# Shaping a nanobody against the quinol monooxygenase YgiN

The target is YgiN, a quinol monooxygenase from Actinomycetes. The site on it joins two kinds of surface: a strand near the end of the chain, whose backbone is available for hydrogen bonding, and an adjoining helical face and loop rich in nonpolar side chains.

Target sequence: MRPVTVVLLLRARPGSEDRLRTALEGMIEPSLDEPGCLAYQPYVDPNRPDRMAVYEEWRDEEALREHWRTPYFRHVAAVLPGILAEPMVLRRLVPADEGG

Starting nanobody (VHH): EVQLVESGGGVVQPGGSLRLSCAASGFTLSLYQMSWVRQAPGKGPEWVSSIFPTDDIKYYADSVKGRFTISRDNSKNTLYLQMNSLRPEDTALYYCAREFDPSTARPNKSSQGTLVTVSS

Predicted starting complex, target first:
Amino acid sequence: MRPVTVVLLLRARPGSEDRLRTALEGMIEPSLDEPGCLAYQPYVDPNRPDRMAVYEEWRDEEALREHWRTPYFRHVAAVLPGILAEPMVLRRLVPADEGG
Amino acid sequence: EVQLVESGGGVVQPGGSLRLSCAASGFTLSLYQMSWVRQAPGKGPEWVSSIFPTDDIKYYADSVKGRFTISRDNSKNTLYLQMNSLRPEDTALYYCAREFDPSTARPNKSSQGTLVTVSS
Repeated sequence: MRPVTVVLLLRARPGSEDRLRTALEGMIEPSLDEPGCLAYQPYVDPNRPDRMAVYEEWRDEEALREHWRTPYFRHVAAVLPGILAEPMVLRRLVPADEGG
Repeated sequence: EVQLVESGGGVVQPGGSLRLSCAASGFTLSLYQMSWVRQAPGKGPEWVSSIFPTDDIKYYADSVKGRFTISRDNSKNTLYLQMNSLRPEDTALYYCAREFDPSTARPNKSSQGTLVTVSS
């Protein structure tokens, strides 16, 4: 099975930067406890503190679908519209030497 | 190959409704951020709506909130935009886009577009 790589790009509303960080950090432990999770790491842009990225790697597509069904994922997804200045961006990625 | 093919455009009177469809091939639509974007004659692209891999995450431009609904049918690998209470200012070429970035107005992949005309 080919691992699935996902990057999320997020931008907090002014004054909600800590809310965004806390919401994404709260996802780390439960996501890593999922059997299909290979990586889950939020990052902050040190030059743009309202911006975060999340790097995710999942064993296969079904593992990613199971992640989206979890109650903790659904909770964060429901609160994000009140935190984000714009819709988040989700990118599916492939390794550069395996593209195509 | 990745392909997006849209349909459902046409001419409708103000207050009317249309449903746009966007059939995806070469990828599983439900694993990507998908968007509808429109371009009115003589204007630049305007983001309309996005849906994320879970049906719980949908976003709309303020100009269409309450009137438009984005959805998908995973069994048909197809994205939809239900447009109600249409106004003349909704007249535009509508296209669907994969991984559209609202801050740069750049998609990863997009369809050719279907024309929606709202007039008497």

All structures and binding outcomes here are computer predictions, and none is measured. Residues are numbered sequentially along each chain, with no antibody numbering scheme.

At the start, binder Q33 in CDR1, the first binding loop, and E99 in CDR3 hydrogen-bond to the target strand at L90, R91 and R92. CDR2 covers the neighbouring patch, including target W68, F73 and M88. Each mutant is made from, and compared with, the best design so far, called the incumbent.

## CDR1 and the neighbouring loops

The first mutant, L31D/F100V/T104R, decreases predicted affinity. Binder L31 rests against target E61, R65 and W68, while F100 and T104 have no steady partners. An aspartate near target E61 could be repelled, but the mutant cannot be placed reliably, and the three changes cannot be judged separately.

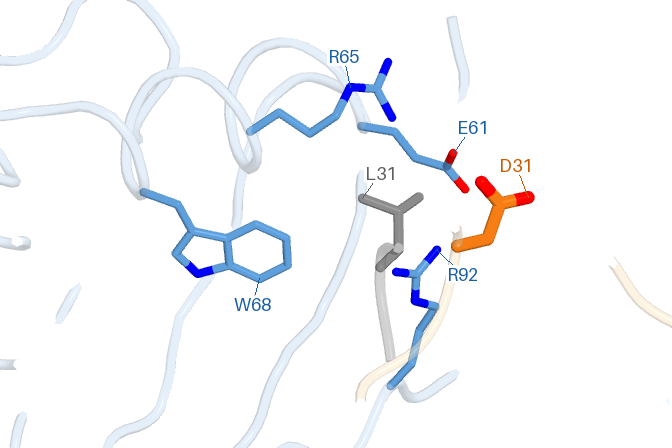
Binder change L31D, with the old side chain gray, the new one orange, and target E61, R65, W68 and R92 blue. The close-ups each come from a single predicted structure, whose polar contacts are dashed; the text follows the consensus of the predictions, so the two can differ.

With P53G/Y59F/D101F, predicted affinity also decreases. The original residues touch target W68 and L90, P81, and V89, respectively, and no dependable pose emerges for their replacements. Exchanging rigid proline for flexible glycine may loosen CDR2, though the lost hydroxyl or charge could matter too.

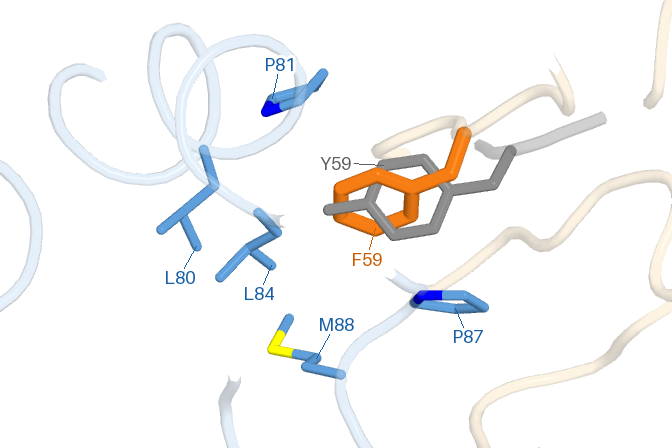
Binder change Y59F beside target P81, L84 and P87.

L31Q increases predicted affinity and becomes the incumbent. Binder position 31 trades its packing against target E61, R65 and W68 for a backbone hydrogen bond to R92, and binder F52 gains contact with target W68 and F73. The benefit may come from a small reseating of the nanobody as much as from glutamine itself.

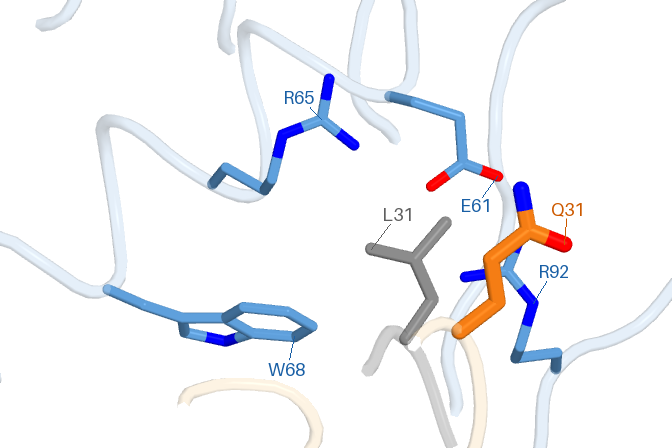
Binder change L31Q among target E61, R65, W68 and R92.

## The target strand and the patch beside it

E99Y sharply decreases predicted affinity. Binder E99 lies against target R91, bonds to it through the backbone, and also hydrogen-bonds to the backbone of R92. The tyrosine mutant has no trustworthy pose, which suggests that a bulky, neutral ring cannot reproduce this close polar fit.

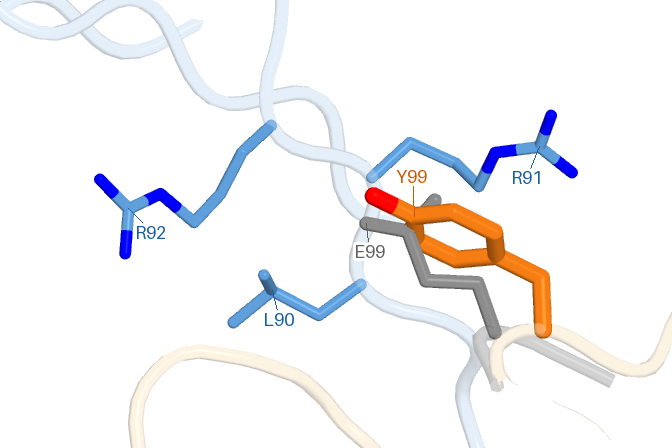
Binder change E99Y at target L90, R91 and R92.

Y32F leaves predicted affinity essentially unchanged, so the incumbent keeps Y32. Either ring leans on target R92, implying that the tyrosine hydroxyl adds little here.

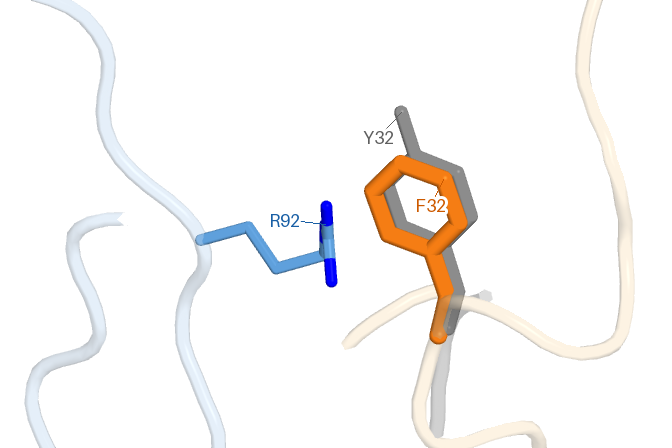
Binder change Y32F next to target R92.

F52R/P53G/Y59N brings a large decrease in predicted affinity. Binder F52 contacts target W68, F73, M88 and L90, with P53 sharing that patch and Y59 reaching target P81. The mutant's placement is uncertain. Putting a charge into a nonpolar cluster is a plausible cost, as is losing the other two rings.

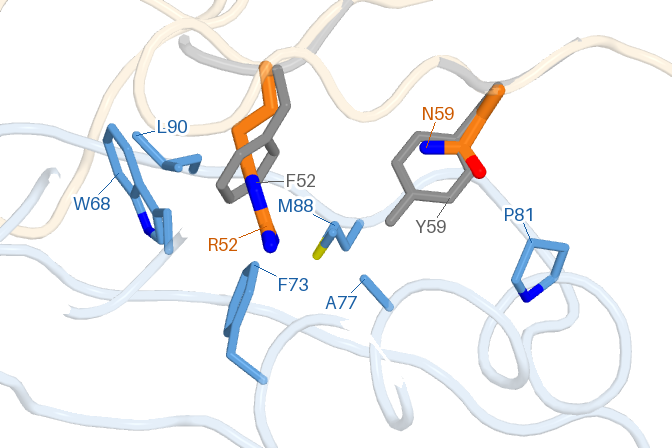
Binder changes F52R/Y59N, overlaid on the earlier pose, with target W68, F73, P81 and M88.

Under Q33F, predicted affinity decreases steeply. Binder Q33 hydrogen-bonds to the backbone of target L90, which a phenylalanine side chain cannot do. No convincing complex forms in the model, perhaps because the ring covers a polar backbone group without offering it a partner.

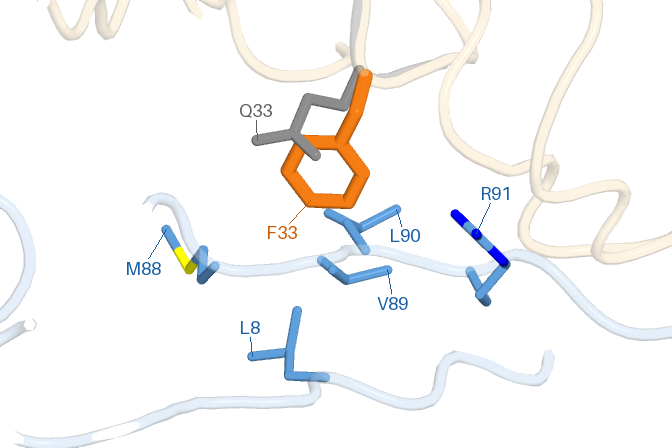
Binder change Q33F, overlaid on the earlier pose, near target M88, V89 and L90.

P53L/D56Y/E99M greatly decreases predicted affinity. It replaces the proline against target W68 and L90, the aspartate that forms a salt bridge with target R74, and the glutamate bonded to the strand. With all three disturbed and no reliable pose, the loss cannot be assigned to any one.

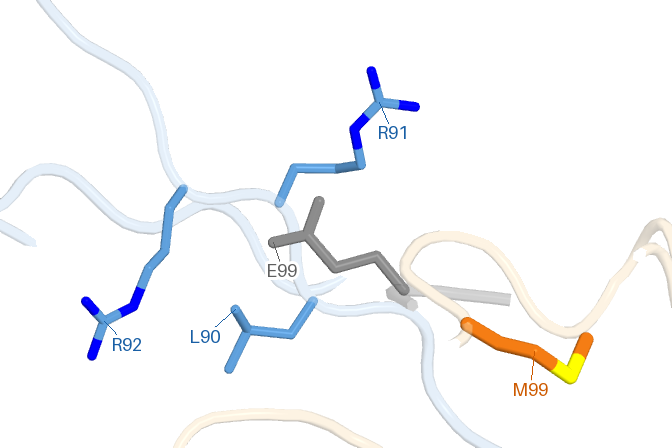
Binder change E99M beside target L90, R91 and R92.

For Q33R/Y59H/P102L, the decrease in predicted affinity is again large. In the incumbent these positions supply the hydrogen bond to target L90 and packing against target P81 and P87, but the mutant's contacts are unresolved. Arginine may be too long for the space glutamine occupies, although either companion change could contribute.

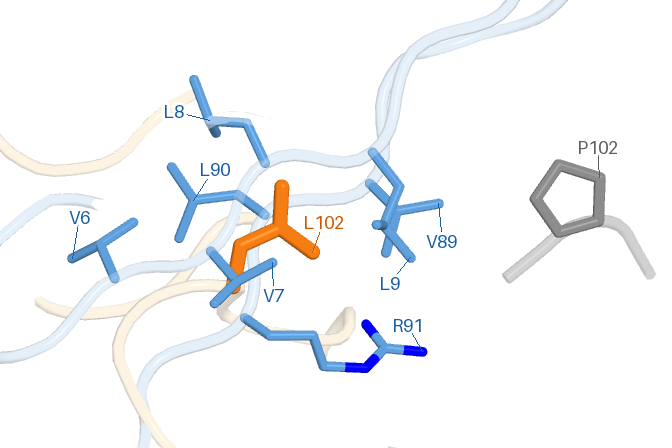
Binder change P102L, overlaid on the earlier pose, near target L8, L9, V89 and R91.

Q33W decreases predicted affinity by a wide margin. Binder Q33's bond to the backbone of target L90 gives way to an unsettled pose. Tryptophan can donate a hydrogen bond yet fares like phenylalanine, so size and geometry probably matter here as well.

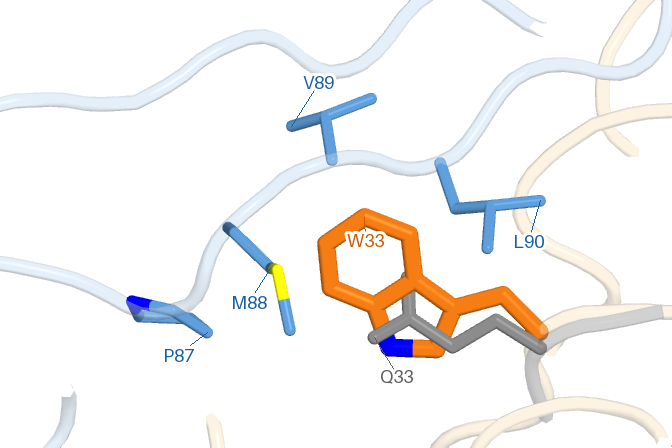
Binder change Q33W, overlaid on the earlier pose, along target P87 to L90.

## Around the loop leading into the target strand

F100V, this time alone, strongly decreases predicted affinity. Binder F100 only grazes target V89 and R91, yet the valine mutant cannot be docked with confidence. The contacts do not explain this. One possibility is that the ring supports the shape of CDR3.

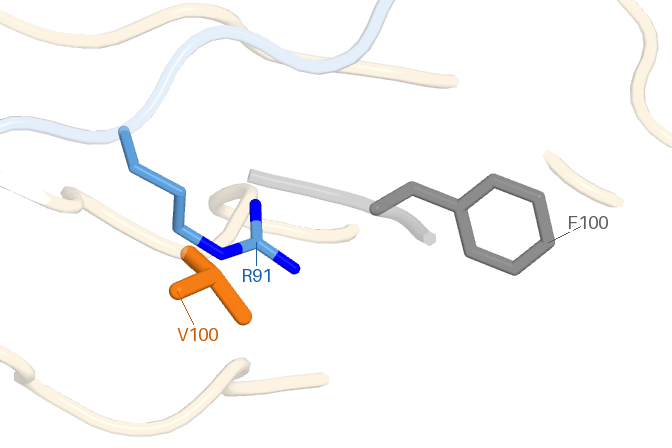
Binder change F100V near target R91.

Q33I/D101E/P102W produces a large decrease in predicted affinity. Binder Q33 bonds to target L90, D101 touches target V89 and forms a salt bridge with R91, and P102 sits against target P87. No credible pose replaces this arrangement. Isoleucine's lack of a polar group is one suspect, and crowding in CDR3 is another.

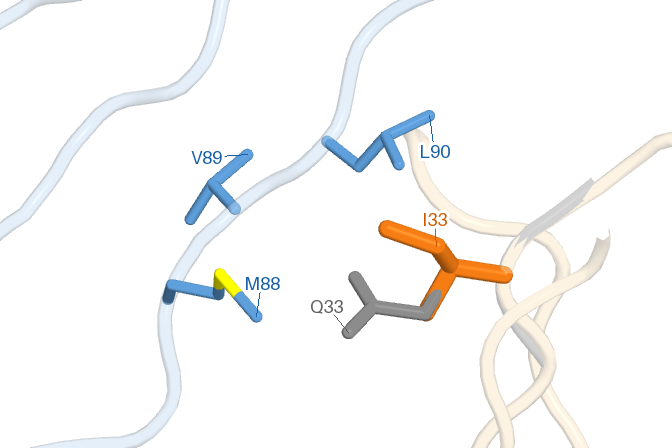
Binder change Q33I, overlaid on the earlier pose, facing target M88, V89 and L90.

With Y59L, predicted affinity decreases sharply. Binder Y59, just past CDR2, rests on target P81, whereas the leucine mutant finds no well-defined position. Being nonpolar is apparently insufficient: a shorter, branched side chain may lack the reach or shape this surface needs.

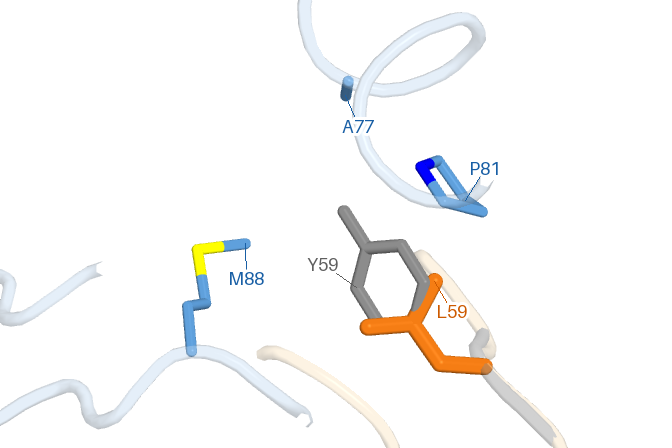
Binder change Y59L, overlaid on the earlier pose, with target A77, P81 and M88.

## CDR2 at the helical face

D56Q increases predicted affinity, and the incumbent now carries L31Q/D56Q. Binder D56's salt bridge with target R74 disappears, and Q56 only brushes target W68 and R74. Binder F52 loses target W68 and F73, but binder T54, I57 and Y59 gain target F73, M88 and P87, respectively. Exposed salt bridges often contribute little because water competes for both charges, so the redistributed packing may be worth more.

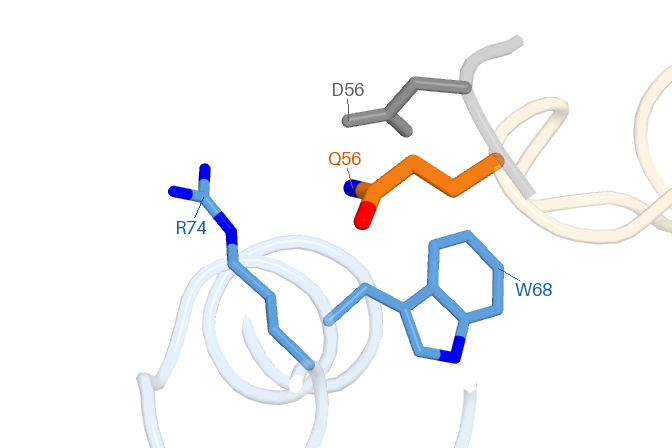
Binder change D56Q beside target W68 and R74.

## Across the strand, loop and helical face

E99D decreases predicted affinity. Binder D99 retains the backbone bond and packing with target R91 but, one carbon shorter, misses the backbone of R92. Binder Q31 also loses its bond to target R92, and D101 leaves target V89. New hydrogen bonds from binder Q31 to target E61 and from binder Q33 to the backbone of target M88 apparently do not compensate.

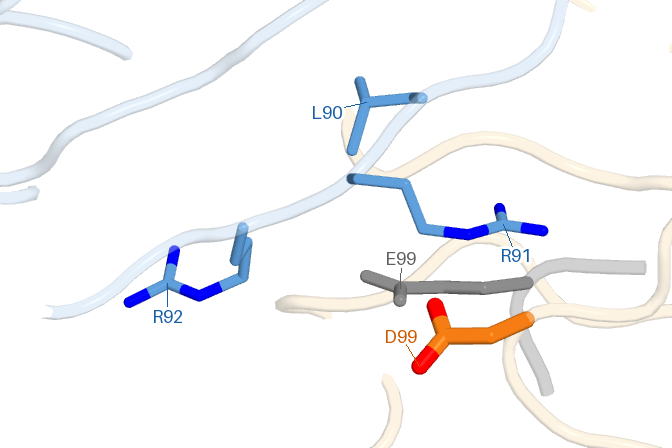
Binder change E99D at target L90, R91 and R92.

After Y59M, predicted affinity holds about level, and the incumbent stays. Methionine keeps contact with target P87 and exchanges P81 for L84. Binder Q33 gains a bond to target M88, while the hydrogen bonds to target R92 are lost. A long, flexible chain seems to stand in for tyrosine where leucine cannot.

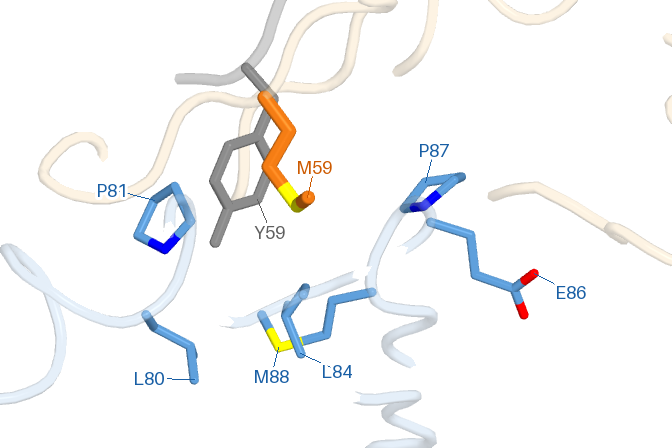
Binder change Y59M among target P81, L84, E86 and P87.

Q31L/Y59M/E99D increases predicted affinity, and all three changes carry forward. Restored binder L31 lies against target R92, M59 spreads over target P81, L84, E86 and P87, and D99 holds target R91. Binder Q33 moves its bond from the backbone of target L90 to that of M88, and F100 gains target P87.

Separately, E99D is unfavorable and Y59M neutral, so the effects appear to depend on context. The combination may settle the nanobody toward the target loop, but Q31L is not tested alone in this background and no single change earns the credit.

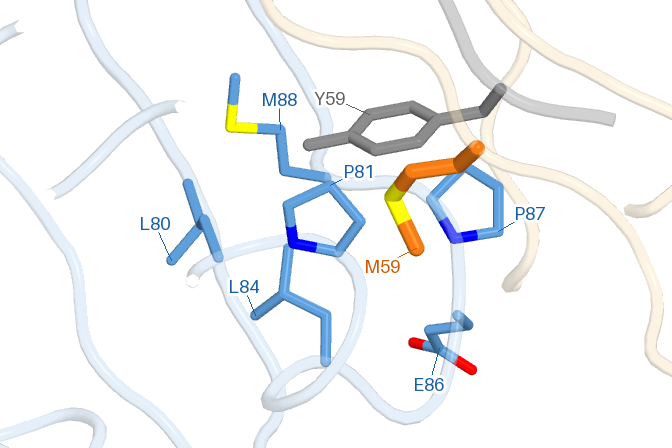
Binder change Y59M within the triple mutant, with target P81, L84, E86 and P87.

Q33D/T54M/D101W decreases predicted affinity greatly. Binder D33 swaps the bond to target M88 for one to L90 and adds a salt bridge with R91. Binder M54 extends beyond target W68 and F73 to M88 and L90, and binder W101 beyond target V89 to L9 and R91, while binder F52 loses target L90. These richer contacts do not account for the outcome, though crowding or burial of the new charge might.

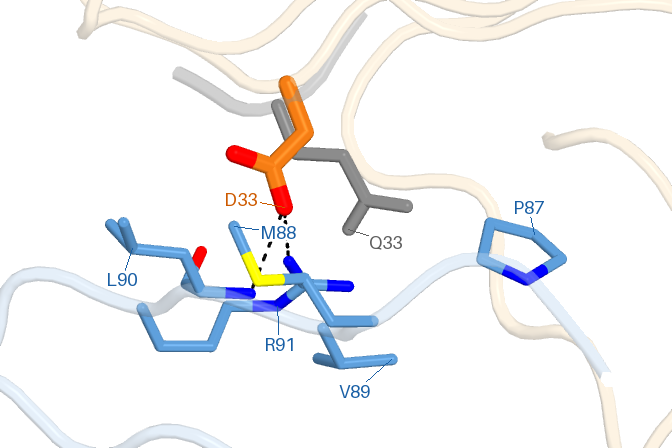
Binder change Q33D along target M88, L90 and R91.

With F52M/P53I/F100E, predicted affinity decreases steeply. Binder F52 and P53 together cover target W68, M88 and L90, and F100 meets target P87. The mutant yields no reliable complex. Losing rigid rings and placing a charge at a nonpolar contact are both plausible causes.

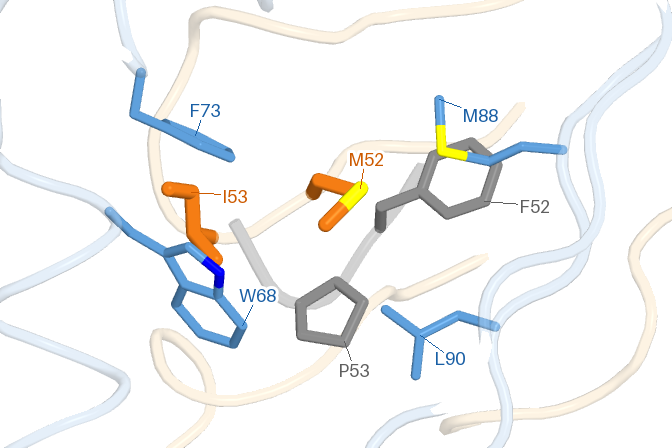
Binder changes F52M/P53I against target W68, F73, M88 and L90.

## The whole interface

The best design overall comes from the Q31L/Y59M/E99D mutant. Because position 31 returns to leucine, it differs from the start only by D56Q/Y59M/E99D. Its predicted affinity is far higher than the starting nanobody's, and its interface is modelled with moderate confidence.

Final sequence: EVQLVESGGGVVQPGGSLRLSCAASGFTLSLYQMSWVRQAPGKGPEWVSSIFPTDQIKMYADSVKGRFTISRDNSKNTLYLQMNSLRPEDTALYYCARDFDPSTARPNKSSQGTLVTVSS

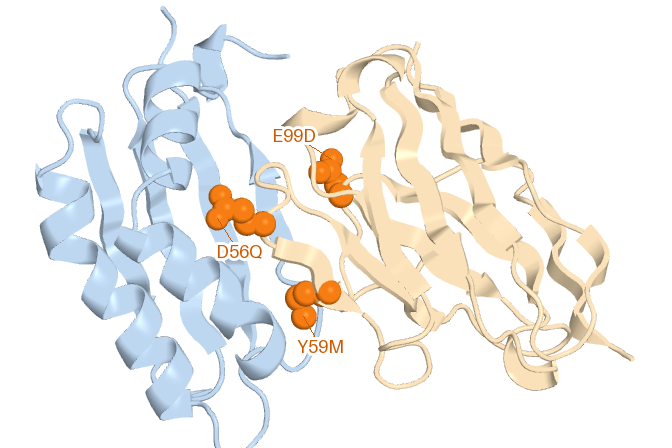
The final complex, with the target pale blue, the binder pale orange, and side chains that differ from the start as orange spheres.

Along the target strand, the predictions favor polar side chains that fit closely: glutamine at binder position 33 and an acidic residue at 99, where aspartate comes out ahead only alongside L31 and M59. Over target W68, F73, M88 and L90, they favor keeping binder F52, P53 and T54, with neutral glutamine in place of aspartate at 56. Around target P81 to P87, they favor tyrosine or methionine at binder position 59, with W47, F100 and P102 retained against target P87.

The changes to avoid, by these predictions, are aromatic rings at binder positions 33 and 99, leucine at 59, and valine at 100. Extra bulk and new salt bridges offer no assured gain. The favored design pairs backbone hydrogen bonds with well-fitted nonpolar packing, in a combination that the single changes do not foretell.